The target is a cysteine proteinase inhibitor from Sesamum, or possibly one domain of it: MCISKIGGAPYPVEVTPEINDLGRFAVDEYNKKENTLLEFKEVYSAEKQLVNGFNYFLTLEAANEGKNNLYEATVFVTWEDNAKQLTAFKIVKARPGDIYPVEIDLGRFVVEEHNK

The starting binder is an antibody Fv with a heavy and a light chain: VH: QVQLVQSGAEVKKPGASVKVSCKASGYSFTFRGMHWVRQAPGQGLEWMGTIVPYDGNTNYAQKFQGRVSMTRDTSTSTVYMELSSLRYEDTAVYYCARGDIFRDRYFGRLRISASFYWGQGTLVTVSS VL: QSVLTQPASVSGSPGQSITISCTGTSSDVGNLYSVSWYQQHPGKAPKLMIYEVSQRPSGVSSRFSGSKSGNTASLTISGLQAEDEADYYCFSLTSNYNLVFGGGTKLTVL

Predicted complex (target, then binder):
């Protein structure tokens, strides 16, 4: 059997209304878990990975107290129930003072704002 | 309904400068980049540089370093490209193109690359 | 420094398949992991046909496909039609985070 995506690396997919719904779900679940009030704006890019279901790796924009930030979120979706689980969520910061205008670093500038 | 609308055609003399604008609408003008790409008559596409509206960071092609300046105005969702010390060979159509964000799995970073949306182009003619 | 090399022209007959290559060096453009392809008709802005090597935007015909092997990316057009006659450009990231277009390929449909 030749199924190019089984057990494979994540691959990019177009941001559809359904992908934006996953982004909104991610922000809503993060808000519930961390008792925060992020306002979902949009998904910028998405990757999909066949596992036992699908992992979706989302780059999305949300506002925190009026300030727009970029986040990485991972949502797992099951085959049958369309059950969704937020499995990762972290802020992405453009590195101040670093000039990489065609690259945004996912690096170590994660802010611990949700513990306040 | 994403739109990129550029300023009108320009005629300039050698040694002058030109500033072309690109007004964006229909999306969040923050983290996606804006490329500037030019095309001389009968020639191919040439990337000049990219600006990120979020912080105004720029990356210029080496050929244009020192002559090109890209800026943005977040209040009007507009980017600008200024090319100075104009020469006859700078005669071209200048495009803005939105640089969309993708995950770079090899480096664990986000990158700005492909352009789903392009402006209509601005003809800049350099003549005496 | 070598950049992206494309053939200057390719041609094909209606209904046939053609492939346009885009070759870089490992020192300039790596393994072409972020290649996109643009179609341009005379007097028009470029249109994105393929992004991230092989992904097709909504509204682009499935007759267009992209792939890569090593430092060569390929755009394949099957079921060639008259409206496919245009210039085609590859576009990729260089090793120092600049971006670059290939020289372009003129496709003629005979």
């Amino acid at each position: 059997m030749c199924i190019s995506k089984i057990g494979g690396a994540p691959y990019p997919v177009e941001v559809t209304p359904e992908i934006n719904d996953l982004g909104r779900f991610a922000v809503d679940e993060y808000n519930k878990k961390e008792n925060t009030l992020l306002e979902f704006k949009e998904v910028y890019s998405a990757e999909k990975q066949l596992v036992n279901g699908f992992n979706y790796f989302l780059t999305l924009e949300a506002a925190n107290e009026g300030k727009n930030n970029l986040y990485e979120a991972t949502v797992f979706v099951t085959w049958e129930d369309n059950a969704k689980q937020l499995t990762a969520f972290k802020i992405v910061k453009a590195r101040p003072g670093d000039i990489y205008p065609v690259e945004i670093d996912l690096g170590r500038f994660v802010v611990e704002e949700h513990n306040k | 309904q994403v739109q990129l609308v550029q300023s009108g055609a320009e005629v300039k003399k050698p040694g002058a400068s030109v500033k072309v604008s690109c007004k964006a609408s229909g999306y969040s003008f923050t983290f996606r980049g804006m490329h500037w790409v030019r095309q001389a008559p009968g020639q191919g596409l040439e990337w000049m540089g990219t600006i990120v509206p979020y912080d105004g960071n720029t990356n210029y092609a080496q050929k244009f370093q020192g002559r090109v300046s890209m800026t943005r105005d977040t209040s009007t969702s507009t980017v600008y490209m200024e090319l100075s010390s104009l020469r006859y060979e700078d005669t071209a159509v200048y495009y803005c193109a939105r640089g969309d964000i993708f995950r770079d799995r090899y480096f664990g970073r986000l990158r700005i690359s492909a352009s789903f949306y392009w402006g209509q182009g601005t003809l800049v003619t350099v003549s005496s | 420094q070598s950049v992206l090399t494309q053939p200057a022209s390719v041609s094909g007959s209606p209904g046939q398949s053609i492939t346009i290559s885009c070759t870089g060096t490992s020192s300039d453009v790596g393994n072409l992991y972020s290649v996109s392809w643009y179609q341009q008709h005379p007097g028009k802005a470029p249109k994105l046909m393929i992004y991230e090597v092989s992904q097709r935007p909504s509204g682009v015909s499935s007759r267009f496909s992209g792939s890569k092997s090593g430092n060569t990316a390929s755009l394949t057009i099957s079921g060639l039609q008259a409206e496919d006659e245009a210039d085609y450009y590859c576009f990729s990231l260089t090793s120092n985070y600049n971006l670059v277009f290939g020289g372009g390929t003129k496709l003629t449909v005979l």

The site spans a strand surface on the target, bearing Tyr44 and the acidic Glu42, Glu47, Glu61 and Glu72, and loops around Pro12 and Tyr100. Residues are numbered sequentially along each chain, and those labelled heavy or light are the binder's. All structures, and all verdicts on whether a change helps, harms or spares binding, come from computation rather than measurement.

Step 1 changes heavy isoleucine 101 to glutamate, heavy arginine 103 to tyrosine and light tyrosine 97 to tryptophan. Predicted affinity falls sharply, and no reliable complex emerges. Heavy Ile101 had packed on target Tyr44, heavy Arg103 had paired with target Glu72, and light Tyr97 had touched target Tyr100. Shifting the binder's charge toward negative probably suits this acidic surface poorly.

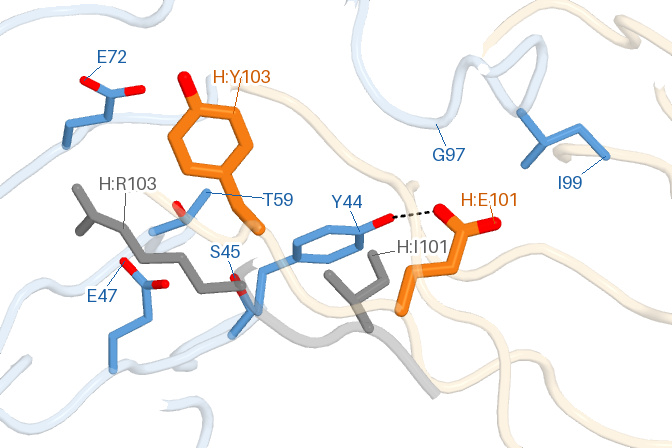
Heavy arginine 103 to tyrosine and isoleucine 101 to glutamate near target Tyr44, Glu47 and Glu72, with old side chains gray, new ones orange and target residues blue. Only one of the repeated predictions is pictured each time, with dashes for its possible hydrogen bonds; the text follows the consensus of the predictions, so the two can differ.

Step 2 changes heavy phenylalanine 31 to tyrosine, heavy arginine 32 to glycine and light tyrosine 97 to arginine. The variant is predicted to bind far more weakly, and its placement is uncertain. In CDR-H1, Phe31 had nestled against target Tyr44, Glu61, Asn68, Asn69 and Leu70, while Arg32 formed a salt bridge with target Glu42 that glycine cannot make.

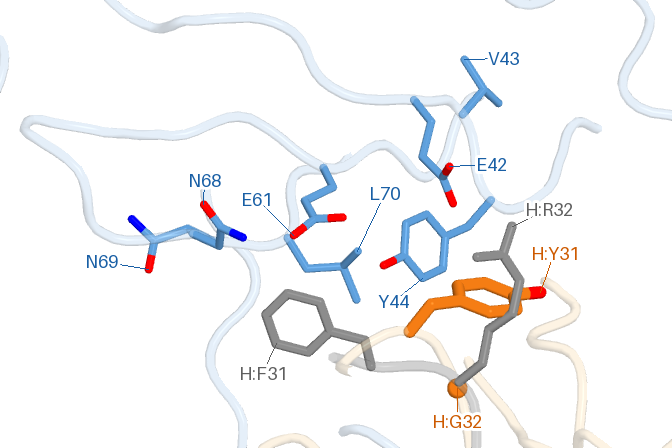
Heavy phenylalanine 31 to tyrosine and arginine 32 to glycine, overlaid on the earlier pose near target Glu42, Tyr44 and Leu70.

Step 3 changes heavy isoleucine 112 to valine in CDR-H3, and predicted affinity falls. Isoleucine only grazed target Pro101, whereas valine rests on target Ile99 and Tyr100. However, heavy Thr30 loses its hydrogen bond to target Glu61, which may outweigh the new packing.

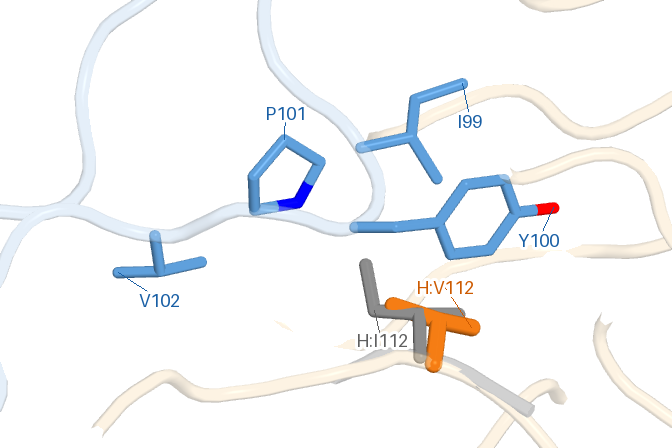
Heavy isoleucine 112 to valine beside target Ile99, Tyr100 and Pro101.

Step 4 changes heavy isoleucine 101 to phenylalanine, glycine 108 to asparagine, arginine 109 to proline and leucine 110 to alanine. Predicted binding is much weaker, with no dependable pose. Alanine shortens a side chain that had lain against target Thr59 and Ile104, and proline together with the loss of glycine may stiffen CDR-H3.

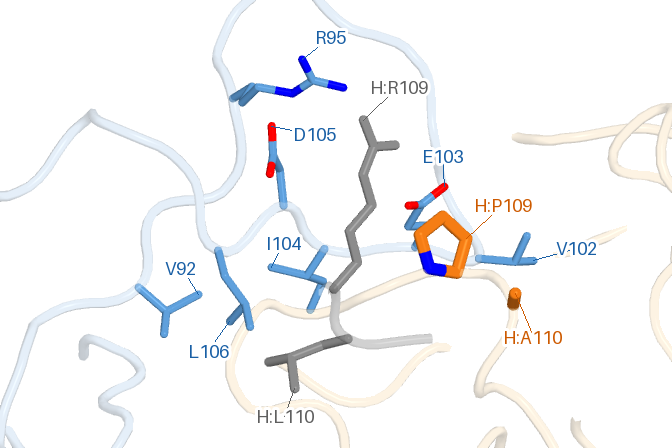
Heavy leucine 110 to alanine and arginine 109 to proline, overlaid on the earlier pose near target Val92 and Ile104.

Step 5 changes heavy phenylalanine 31 to glutamate. This alone causes a large fall in predicted affinity and leaves the pose unresolved. The ring had filled the space by target Tyr44 and Leu70, so its loss probably costs packing, and the new carboxylate would also sit near target Glu61.

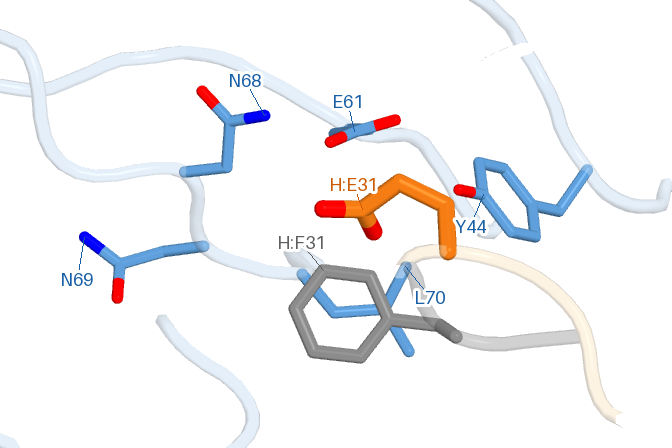
Heavy phenylalanine 31 to glutamate, overlaid on the earlier pose near target Tyr44, Glu61 and Leu70.

Step 6 changes heavy phenylalanine 31 to isoleucine, phenylalanine 102 to leucine, arginine 105 to asparagine and leucine 110 to phenylalanine. The result is predicted to bind far more weakly and cannot be placed reliably. It gives up both the ring at heavy 31 and the salt bridge from heavy Arg105 to target Glu47, though their effects cannot be separated.

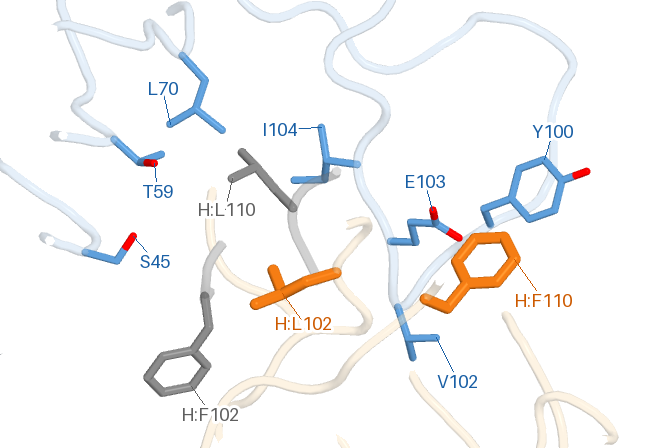
Heavy leucine 110 to phenylalanine and phenylalanine 102 to leucine, overlaid on the earlier pose near target Ser45, Thr59 and Ile104.

Step 7 changes heavy serine 28 to asparagine, heavy tyrosine 54 to glutamine, heavy leucine 110 to arginine and light leucine 99 to isoleucine. Predicted affinity drops steeply, without a trustworthy pose. Heavy Ser28 had hydrogen-bonded to target Glu61, and heavy Tyr54 had rested on target Ala94. Arginine may also fit poorly where leucine met target Thr59 and Ile104.

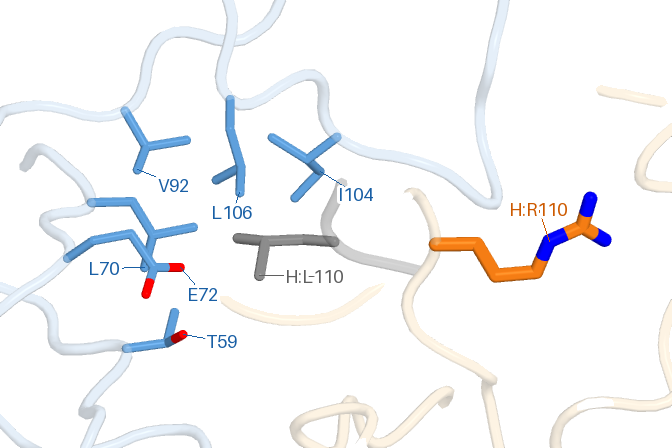
Heavy leucine 110 to arginine, overlaid on the earlier pose near target Thr59, Leu70 and Ile104.

Step 8 changes heavy arginine 109 to glycine. The variant is predicted to bind more tightly and becomes the best design so far. Arginine only brushed target Ile104, and glycine makes no lasting contact. The pose shifts, however, bringing heavy Phe31 and Tyr54 onto target Pro96 and heavy Phe107 onto target Phe109. A smaller, more flexible residue plausibly lets CDR-H3 settle differently.

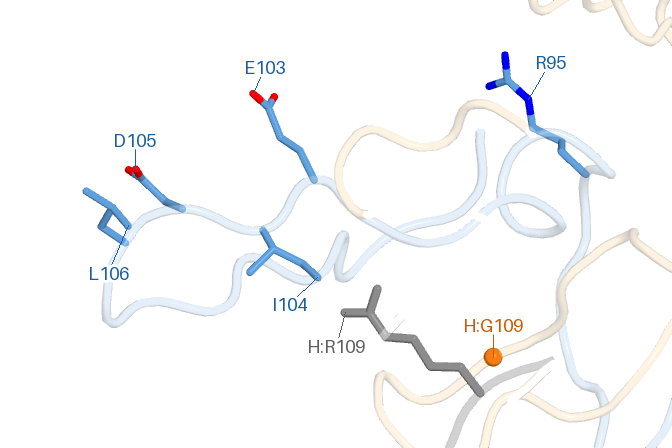
Heavy arginine 109 to glycine near target Arg95, Glu103 and Ile104.

Step 9 changes heavy serine 28 to leucine, phenylalanine 31 to methionine, phenylalanine 107 to isoleucine and leucine 110 to glutamate. Much weaker binding is predicted, and the pose is indeterminate. Leucine lacks the hydroxyl that bonded to target Glu61, two packing rings disappear, and glutamate puts a charge where heavy Leu110 met target Val92 and Ile99.

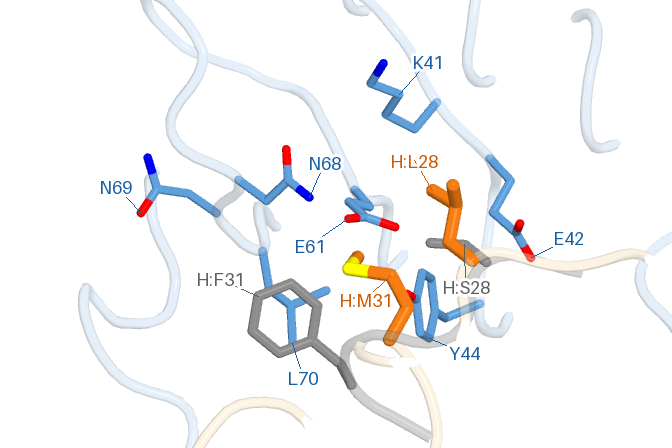
Heavy phenylalanine 31 to methionine and serine 28 to leucine, overlaid on the earlier pose near target Glu42, Tyr44 and Glu61.

Step 10 changes heavy arginine 32 to tyrosine, light leucine 93 to glutamate and light tyrosine 97 to histidine. Predicted affinity falls a long way, with no credible placement. Tyrosine cannot keep the salt bridge to target Glu42. Both light residues had packed on target Pro101, and light Tyr97 had also hydrogen-bonded to the backbone of target Val102 and Glu103.

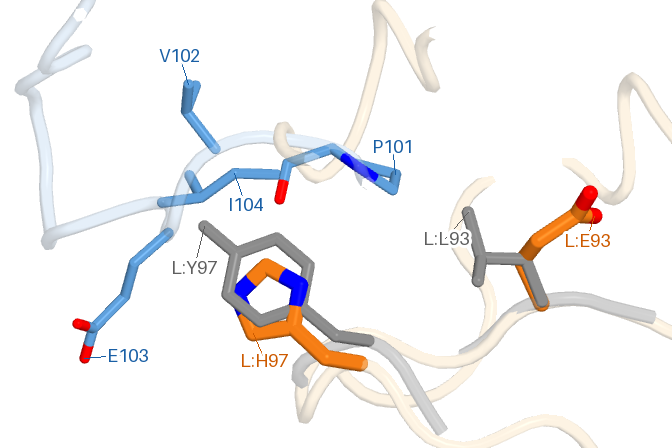
Light tyrosine 97 to histidine and leucine 93 to glutamate, overlaid on the earlier pose near target Pro101, Val102 and Glu103.

Step 11 changes heavy phenylalanine 102 to leucine, light serine 58 to isoleucine and light tyrosine 97 to histidine. Predicted affinity rises, and all three are carried forward. Heavy Leu102 reaches target Pro12 and Glu47, whereas phenylalanine only skimmed target Ser45. Light Ile58 keeps its backbone hydrogen bond to target Glu14 and adds packing there. These gains may offset the contacts lost at light 97, where histidine holds none steadily.

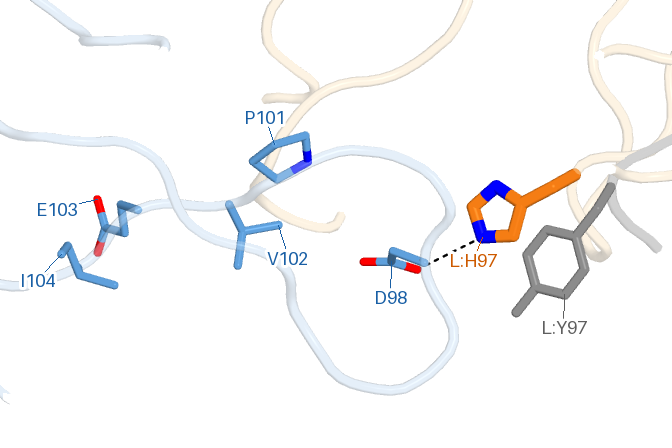
Light tyrosine 97 to histidine near target Pro101, Val102 and Glu103.

Step 12 changes heavy arginine 32 to phenylalanine, glycine 33 to proline, arginine 103 to aspartate and leucine 110 to phenylalanine. The variant is predicted to bind much more weakly than the best design so far, and its pose is unclear. The partners of target Glu42 and Glu72 are both removed, and proline may disturb the backbone hydrogen bond from heavy Gly33 to target Tyr100.

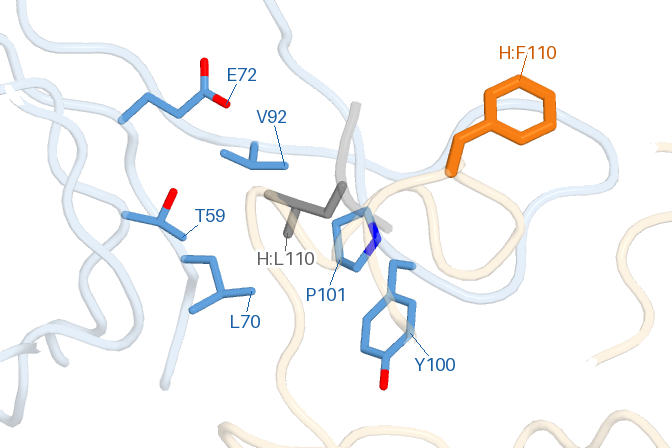
Heavy leucine 110 to phenylalanine, overlaid on the earlier pose near target Thr59, Val92 and Tyr100.

Step 13 changes heavy serine 28 to threonine, heavy isoleucine 101 to tryptophan, heavy glycine 108 to glutamate and light proline 57 to lysine. There is a large fall in predicted affinity. In a shifted pose, heavy Thr28 bonds to target Glu42 but loses serine's hydrogen bonds to target Tyr44 and Glu61. That loss may contribute, despite heavy Trp101 reaching target Ile99 and light Lys57 pairing with target Glu14.

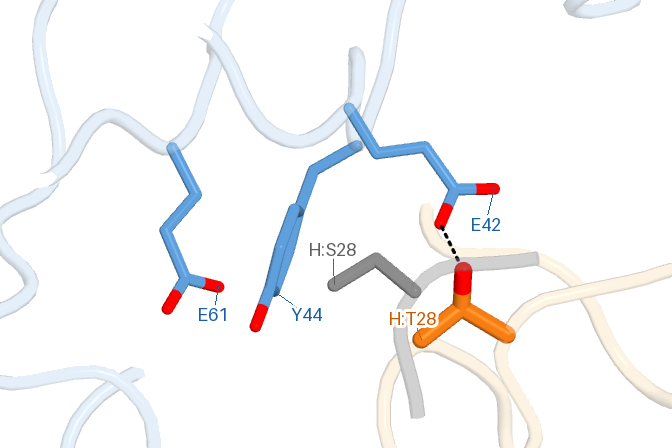
Heavy serine 28 to threonine beside target Glu42, Tyr44 and Glu61.

Step 14 changes heavy phenylalanine 116 to alanine, light isoleucine 58 back to serine and light asparagine 98 to isoleucine. Binding is predicted to be far weaker. Heavy Phe116 and light Ile58 had both packed on target Glu14, and neither smaller residue does. Light Tyr51 also loses its hydrogen bond to that residue's backbone, suggesting a loosened hold on this loop.

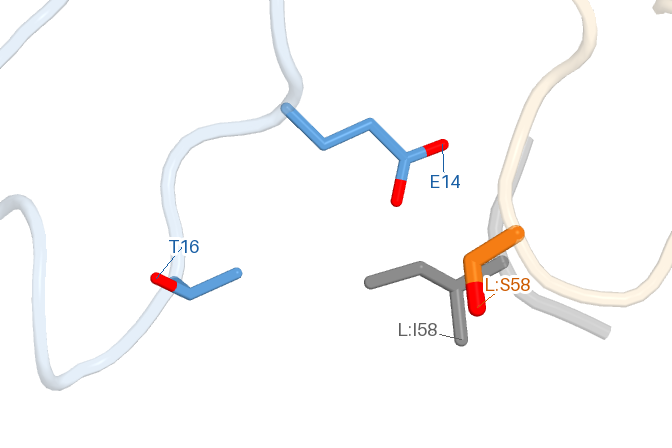
Light isoleucine 58 to serine beside target Glu14 and Thr16.

Step 15 changes heavy proline 53 to alanine, heavy leucine 102 back to phenylalanine, light valine 29 to isoleucine and light histidine 97 to asparagine. This combination is predicted to bind more tightly and becomes the best design so far. Of the four, only light Asn97 makes steady contact, with target Ile99, and the packing at heavy 102 is lost. The benefit may come from a pose shift that pairs heavy Asp55 with target Arg95 and returns heavy Phe31 to target Pro96, but no single change can be credited.

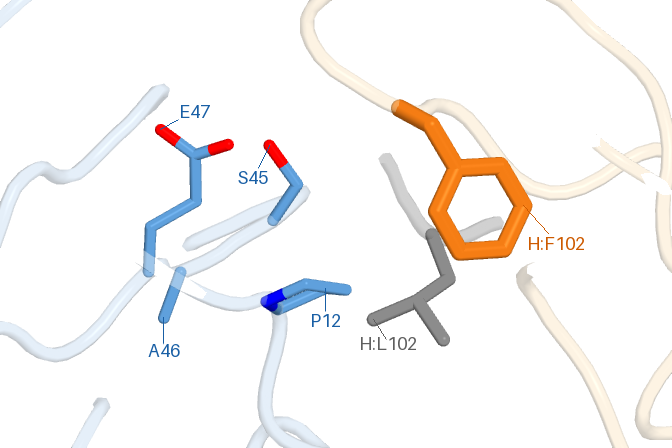
Heavy leucine 102 to phenylalanine near target Pro12, Ser45 and Glu47.

Step 16 changes heavy arginine 105 to aspartate, heavy glycine 108 to aspartate, light glycine 30 to serine and light serine 95 to valine. Predicted affinity falls markedly. Heavy Asp105 faces target Glu47 where a salt bridge had been, and heavy Asp108 lies near target Glu72. Repulsion is a likely cause, and the pose moves, breaking the link from heavy Asp55 to target Arg95.

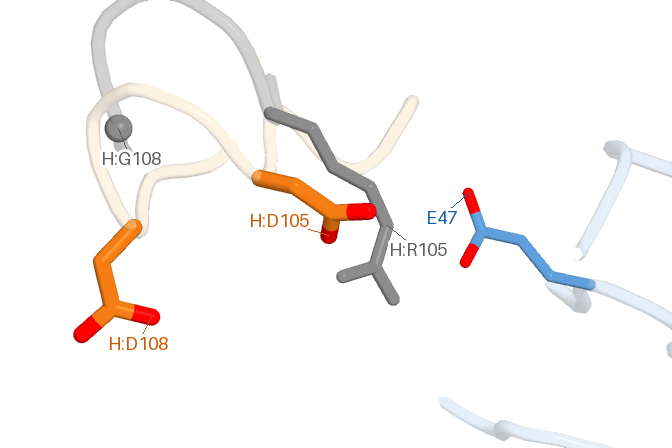
Heavy arginine 105 and glycine 108 to aspartate near target Glu47, with the earlier binder overlaid on the new pose.

Step 17 changes heavy arginine 105 to tyrosine, and the variant is predicted to bind far more weakly. Tyrosine still packs on target Pro10 and Glu47, but offers Glu47 only a hydrogen bond in place of the salt bridge. This suggests that the positive charge itself matters, consistent with the asparagine and aspartate variants.

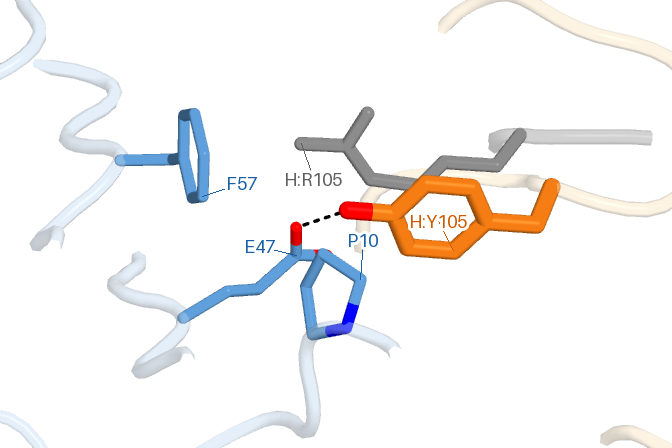
Heavy arginine 105 to tyrosine beside target Pro10, Glu47 and Phe57.

The best design overall comes from step 15 and is predicted to bind far more tightly than the start, with a confidently modelled interface. It carries heavy Ala53 and Gly109 and light Ile29, Ile58 and Asn97: VH: QVQLVQSGAEVKKPGASVKVSCKASGYSFTFRGMHWVRQAPGQGLEWMGTIVAYDGNTNYAQKFQGRVSMTRDTSTSTVYMELSSLRYEDTAVYYCARGDIFRDRYFGGLRISASFYWGQGTLVTVSS VL: QSVLTQPASVSGSPGQSITISCTGTSSDIGNLYSVSWYQQHPGKAPKLMIYEVSQRPIGVSSRFSGSKSGNTASLTISGLQAEDEADYYCFSLTSNNNLVFGGGTKLTVL

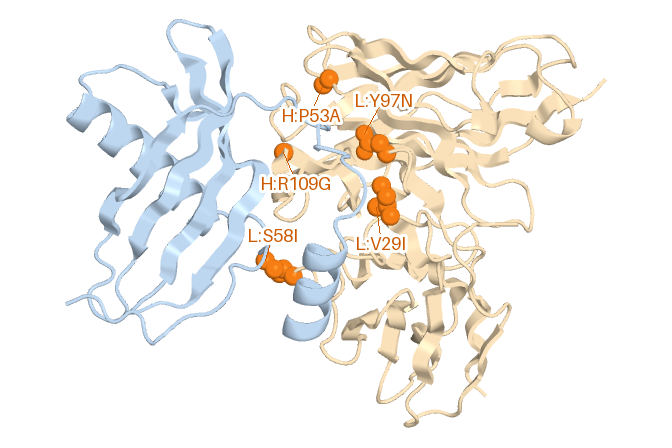
The final complex, with the target pale blue, the binder pale orange and side chains that differ from the start as orange spheres.

Against this target, the predictions favor positive charge facing the acidic strands: heavy Arg32, Arg103 and Arg105 pair with target Glu42, Glu72 and Glu47, respectively. They favor phenylalanine at heavy 31, against target Tyr44 and Leu70, with small hydroxyl side chains at heavy 28 and 30 bonding to target Glu61. Single changes support Arg105 and Phe31 directly, along with glycine over arginine at heavy 109 and isoleucine over valine at heavy 112. The other preferences rest on contacts and combined changes.

At the target's loops, the predictions favor mostly nonpolar packing: heavy Ile101, Leu110 and Ile112 on target Pro96, heavy Phe107 on target Ile99 and Tyr100, and heavy Phe116 and light Ile58 on target Glu14. An acid suits heavy 55, opposite target Arg95. The predictions disfavor acids near the target's glutamates, neutral replacements for the paired arginines, and trimming the side chains around target Glu14.